Student: The target is the PTS EIIB type-3 domain-containing protein from Enterococcus.

Target sequence: MENSQNTNVEQVSTDTKVLIFDLSGSFMSDKGLLQTQILNSKLQSLMNKSGKKVIVDTYESSQINKYGEQADVILLTPSFSFAQKDIEKQFPKIPVIEISKRDYGLLNIENIYQEILNVVK

Starting binder: MREEVIRLIKEALRKYREARRIAKRKGDDNALEILRFQLINIKKAIKAYKAGMYREAKEALEQVIEVLDWLLEELN

A model of the two together, with the target as the first chain:
Amino acid sequence: MENSQNTNVEQVSTDTKVLIFDLSGSFMSDKGLLQTQILNSKLQSLMNKSGKKVIVDTYESSQINKYGEQADVILLTPSFSFAQKDIEKQFPKIPVIEISKRDYGLLNIENIYQEILNVVK
Amino acid sequence: MREEVIRLIKEALRKYREARRIAKRKGDDNALEILRFQLINIKKAIKAYKAGMYREAKEALEQVIEVLDWLLEELN
């Protein structure tokens, strides 16, 4: 919702924001961001190659409250997927996609890409 | 629990080596990238085991083995 009279209305980007949230603070997630960053980079590259004006960024789960509302689509890694219902309640207007264990483990970018397109159109 | 985690470490490493051998033979760079992350996860599980975190180590190793099984399906 935008109003030309608003002094604080943000009209910053025409690009769709896809934000990946990965579990933070767990013993096993410490370097999980490395694989998630590779997933991010591959997904961004596919968006670029396909001519999509989409920006893909990755945050830790602890940053969901600060950055979640900026998303046009929220992606949850398998380790953070347990929070899906709570995140959907917190941001009811933002589609939340859970990345499957198989897609994440095998870096199946094509399937994730299609799931995103299905919700942003 | 300790003995079970050790068994899972051995199984994960065996499957890792098998998948790596096949991936290298086929020149499958995507599979090799996946394998690099699984080795990191095995090392994290060993660190958790050494810290007495046996349940976390077991669960991490079971996840690694599942990914390796899926990868071996794709490679064969």
């Amino acid at each position: 919702m935008e109003n030309s009279q608003n002094t604080n209305v943000e009209q910053v980007s025409t690009d769709t924001k896809v934000l990946i949230f990965d579990l933070s603070g767990s013993f096993m997630s410490d370097k999980g961001l490395l694989q998630t960053q590779i997933l991010n980079s591959k997904l961004q590259s596919l968006m670029n190659k396909s001519g999509k004006k989409v920006i893909v960024d990755t945050y830790e789960s602890s940053q969901i409250n600060k950055y979640g509302e900026q998303a046009d689509v929220i992606l949850l890694t398998p380790s953070f997927s347990f929070a899906q219902k709570d995140i959907e309640k917190q941001f009811p207007k933002i589609p939340v996609i859970e990345i499957s264990k198989r897609d994440y483990g095998l870096l199946n970018i094509e399937n994730i890409y299609q799931e995103i397109l299905n919700v942003v159109k | 629990m300790r003995e079970e985690v050790i068994r899972l470490i051995k199984e994960a490493l065996r499957k890792y080596r098998e998948a790596r051998r096949i991936a290298k033979r086929k020149g499958d760079d995507n599979a090799l990238e996946i394998l690099r992350f699984q080795l990191i996860n095995i090392k994290k599980a060993i660190k958790a085991y050494k810290a007495g975190m046996y349940r976390e180590a077991k669960e991490a190793l079971e996840q690694v083995i599942e990914v390796l099984d899926w990868l071996l399906e794709e490679l064969n």

All structures and binding outcomes here come from computation, not measurement.

The first candidate is M53→I, in a binder loop where the methionine rests against the target's F27. What happens?

Tutor: Predicted binding is essentially unchanged. Isoleucine also rests against F27, so either hydrophobic side chain seems to serve. The starting binder remains our template, the best design so far and the one we mutate next.

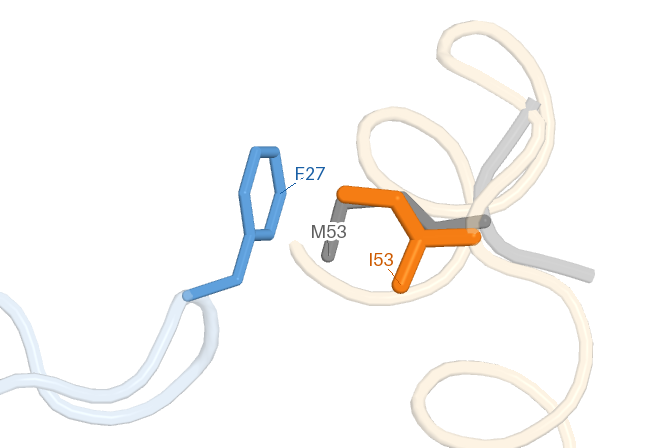
M53→I near the target's F27, with the old side chain in gray, the new one in orange and target residues in blue. These views use one predicted model apiece and draw its polar contacts as dashes; the discussion ignores those that don't recur across predictions.

Student: On the binder's second helix, F37 packs against the target's L34, Q35 and I38. What does F37→L do?

Tutor: It is predicted to improve binding, and this candidate becomes the template. Leucine meets the same target residues, so a smaller, branched side chain may fit this helical patch more comfortably than a ring. The gain comes despite lost contacts between binder I34 and target L107, and between binder K44 and target M28.

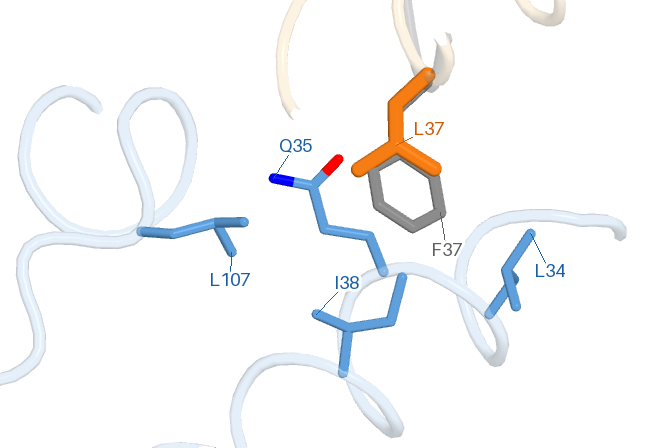
F37→L with the target's L34, Q35, I38 and L107.

Student: One turn back along that helix, E33 forms a salt bridge with the target's K42. How does E33→Y fare?

Tutor: It scores far below the template and is set aside. The model cannot place this binder reliably, so there are no new contacts to read. Tyrosine gives up the charge pairing, and its ring may be hard to accommodate here.

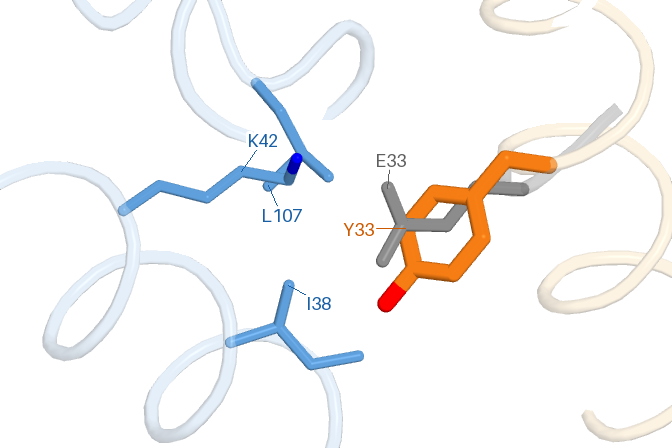
E33→Y with the target's I38, K42 and L107.

Student: In the template, K44 on the second helix lies against the target's F27 and K31. What about K44→F?

Tutor: Predicted binding is reduced, so lysine stays. Phenylalanine still touches the target's K31, but meets M28 in place of F27. Perhaps the flexible lysine follows this surface better than a rigid ring can.

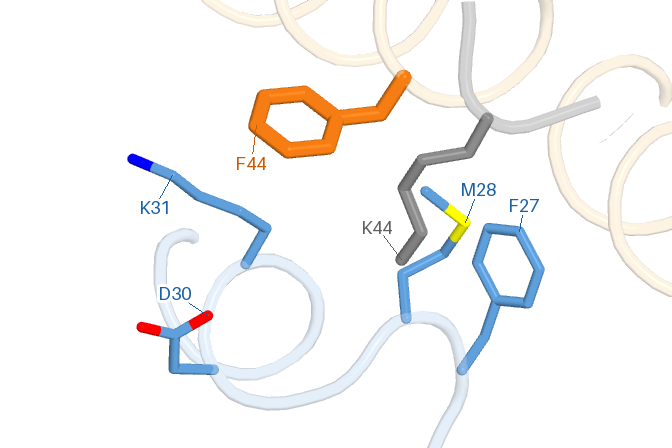
K44→F beside the target's F27, M28, D30 and K31.

Student: Suppose E33, the partner of the target's K42, loses its side chain through E33→G?

Tutor: That is predicted to be very harmful, and the template stands. Glycine makes no lasting contact with the target. It offers nothing to replace the salt bridge, and its flexibility may also loosen the helix.

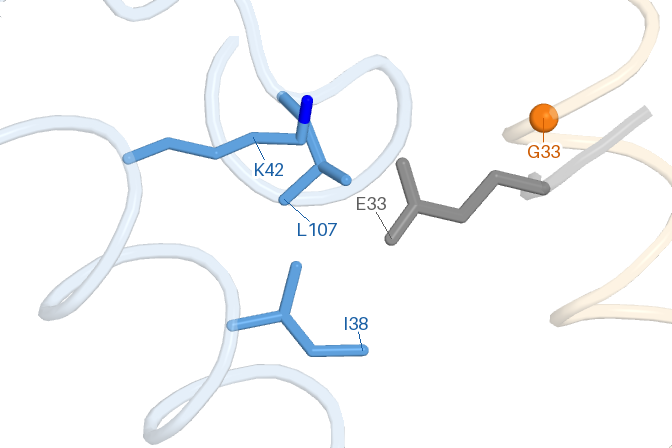
E33→G near the target's I38, K42 and L107.

Student: On the binder's third helix, A60 touches the target's M28. What follows from A60→F?

Tutor: The mutation is predicted to be harmless, but it brings no clear gain and is not kept. Phenylalanine touches M28 just as alanine does. There appears to be room for a ring, with little reward for filling it.

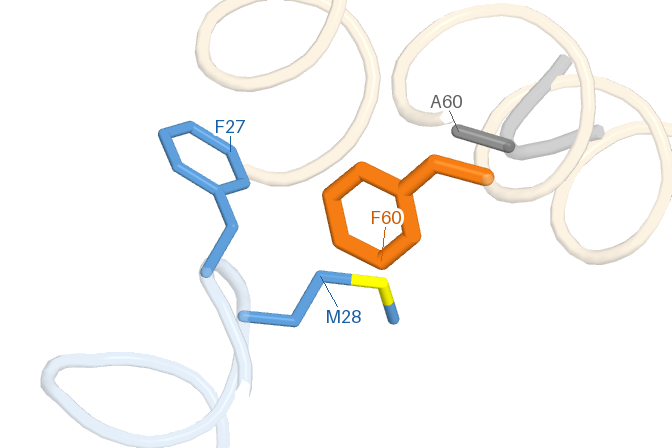
A60→F with the target's F27 and M28.

Student: Further along that helix, W70 lies against the target's K101, R102 and L106. How does W70→H compare?

Tutor: The modelled interface deteriorates sharply, so tryptophan is retained. No dependable bound arrangement emerges. A broad tryptophan ring can cover both a leucine and the hydrocarbon stems of lysine and arginine, and the smaller, more polar histidine probably cannot do the same job.

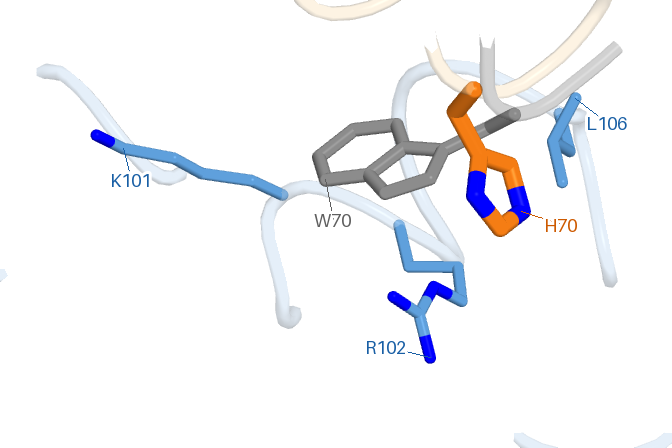
W70→H beside the target's K101, R102 and L106.

Student: The binder's Q38, on the second helix, only grazes the target's Q35. What is the prediction for Q38→A?

Tutor: Predicted binding is greatly reduced, and we keep glutamine. The binder settles in a different position, with alanine just brushing the target's L34. Glutamine may help set the docking geometry, although its faint contact does not explain so large a loss.

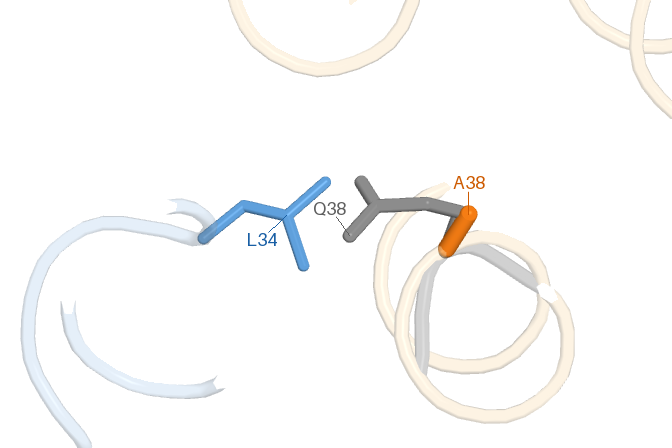
Q38→A near the target's L34, with the old binder superimposed on the new pose.

Student: N41, on the same helix, sits against the target's M28. What happens with N41→H?

Tutor: This candidate scores far below the template and is dropped. Histidine still reaches M28, so the contacts leave the result unexplained. One possibility is that the site suits the size and polar group of asparagine better than a ring.

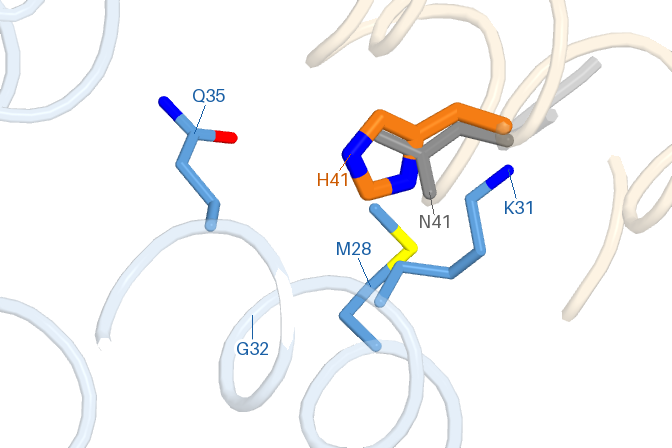
N41→H with the target's M28, K31, G32 and Q35.

Student: Returning to A60 and its contact with the target's M28, what does A60→S do?

Tutor: Predicted binding is about the same, and alanine stays. Serine makes only glancing contact with the target's F27 and M28. Since alanine, phenylalanine and serine fare alike, this position probably contributes little.

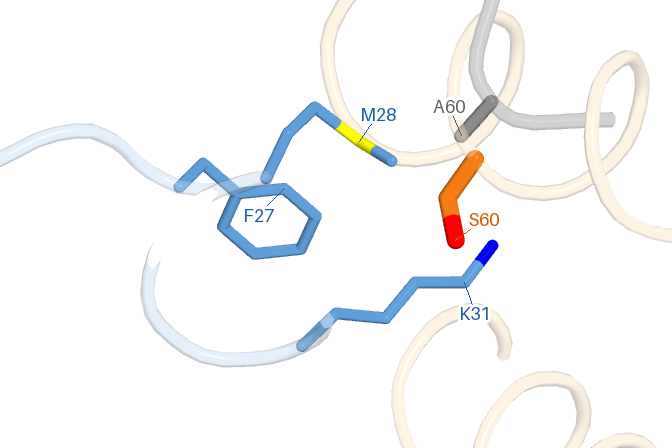
A60→S near the target's F27, M28 and K31.

Student: R36 is on the binder's second helix and has no consistent contact with the target. What about R36→M?

Tutor: It is predicted to be helpful, and joins F37→L in the template. Methionine has no consistent target contact either, although binder K44 regains its packing against target M28. The effect may be indirect: removing a positive charge could ease repulsion from the target's K42, or the helix could sit a little differently. The contacts do not settle it.

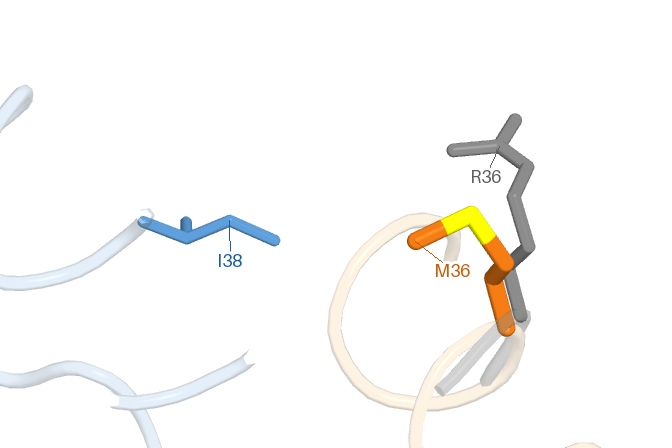
R36→M with the target's I38.

Student: E56, on the binder's third helix, makes no sustained contact with the target. How does E56→L fare?

Tutor: It leaves predicted binding essentially unchanged and is not adopted. Leucine does not engage the target either, so its hydrophobic surface presumably goes unused.

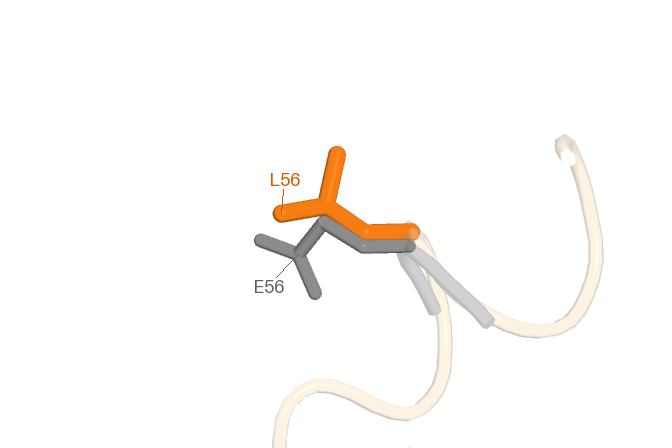
E56→L, with no target residue close enough to be drawn.

Student: Near the end of that helix, E74 forms a salt bridge with the target's R102. What does E74→W do?

Tutor: It is predicted to impair binding, so glutamate remains. Tryptophan can stack against arginine in principle, but here it finds no stable contact with the target. The likely cost is a salt bridge lost with nothing in return.

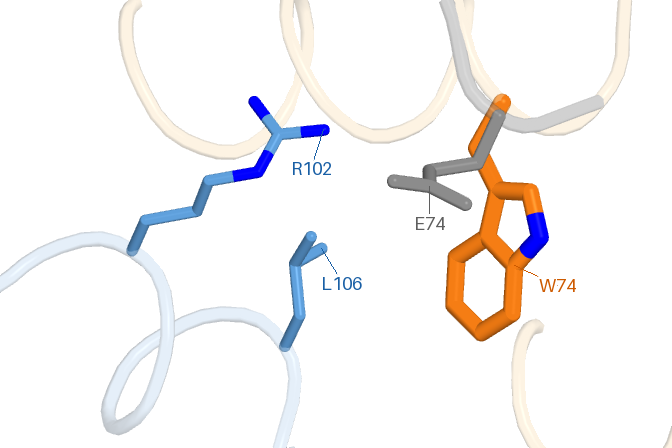
E74→W beside the target's R102 and L106.

Student: The template's L37 nestles against the target's L34, Q35 and I38. What happens with L37→K?

Tutor: Predicted binding is sharply reduced, and leucine keeps its place. The model finds no trustworthy docking for this candidate. Lysine would bring a charge into a largely hydrophobic patch, where shedding its surrounding water is probably costly.

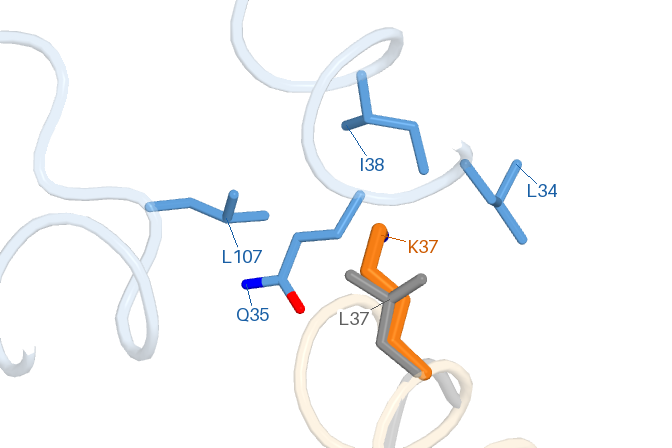
L37→K superimposed on the earlier design's pose, with the target's L34, Q35, I38 and L107.

Student: And E33→F, replacing the glutamate that pairs with the target's K42?

Tutor: It scores far below the template and is discarded. As with tyrosine, the binder's placement is uncertain. Both aromatic residues fare badly, which suggests that the trouble lies with the ring more than with tyrosine's hydroxyl group.

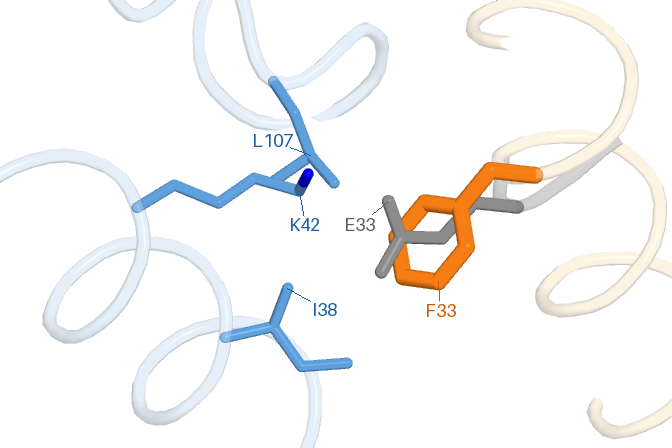
E33→F with the target's I38, K42 and L107.

Student: E33→I also replaces that salt-bridging glutamate. How does it compare?

Tutor: The modelled interface improves, and this candidate becomes the template. Isoleucine packs against the target's I38, while binder N30 gains a hydrogen bond to the backbone of target L106. Elsewhere, binder K44 loses contact with target M28, and binder M53 with target F27. The salt bridge thus appears replaceable: a compact, branched side chain may supply packing that glycine lacks, without the bulk of a ring.

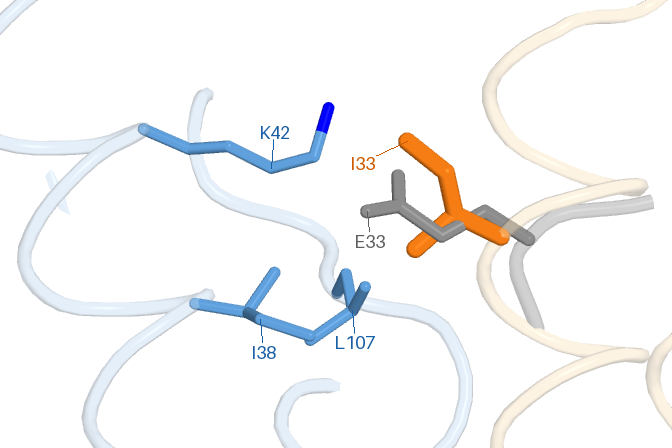
E33→I beside the target's I38, K42 and L107.

Student: In this template, E56 still has no regular partner on the target. What does E56→L do here?

Tutor: It is predicted to be harmless, with no clear benefit, so the template stays as it is. This time leucine does reach the target's F27. An added contact evidently need not improve predicted binding.

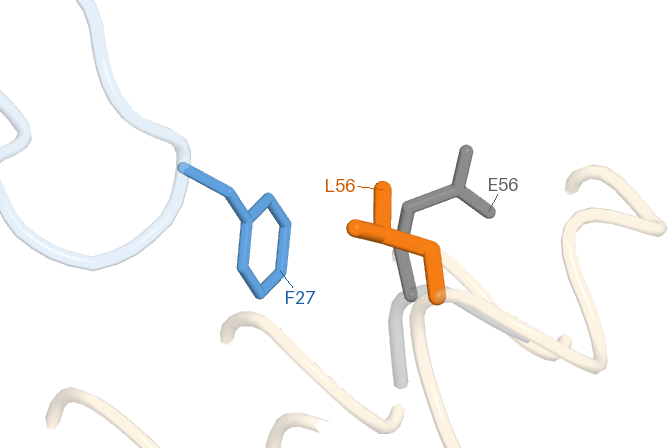
E56→L near the target's F27.

Student: Which design comes out best overall?

Tutor: The one carrying F37→L, R36→M and E33→I. It scores far above the starting binder, and its interface is modelled with confidence.

Final binder: MREEVIRLIKEALRKYREARRIAKRKGDDNALIILMLQLINIKKAIKAYKAGMYREAKEALEQVIEVLDWLLEELN

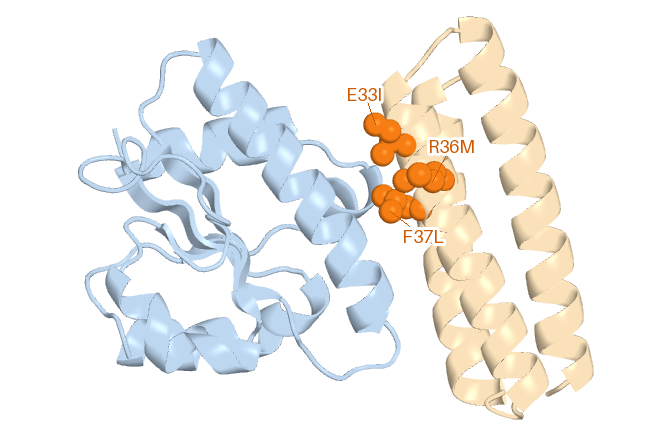
The whole final complex, with the target in pale blue, the binder in pale orange and the side chains that differ from the start as orange spheres.

Student: So what does this target want from a binder?

Tutor: On the binder's second helix, the predictions favor branched hydrophobic side chains: leucine at 37 against the target's L34, Q35 and I38, and isoleucine at 33 against I38. They also favor methionine over arginine at 36, and keeping Q38, N41 and K44, although each of those three is compared with only one alternative.

On the third helix, they favor the broad ring of W70 against the target's K101, R102 and L106, and an acidic residue at 74 to pair with R102. Binder E73 pairs with that arginine too.

Other modelled contacts complete the interface. Binder N30, I34, V67 and L71 meet the target's stretch from G105 to L107, and binder A48 joins K44 against target F27. No candidate mutates N30, I34, A48, V67, L71 or E73, so their importance is inferred from structure alone.

Binder positions 53, 56 and 60 tolerate the mutations tried. The predictions argue against aromatic rings or glycine at 33, lysine at 37, alanine at 38, histidine at 41 or 70, phenylalanine at 44 and tryptophan at 74.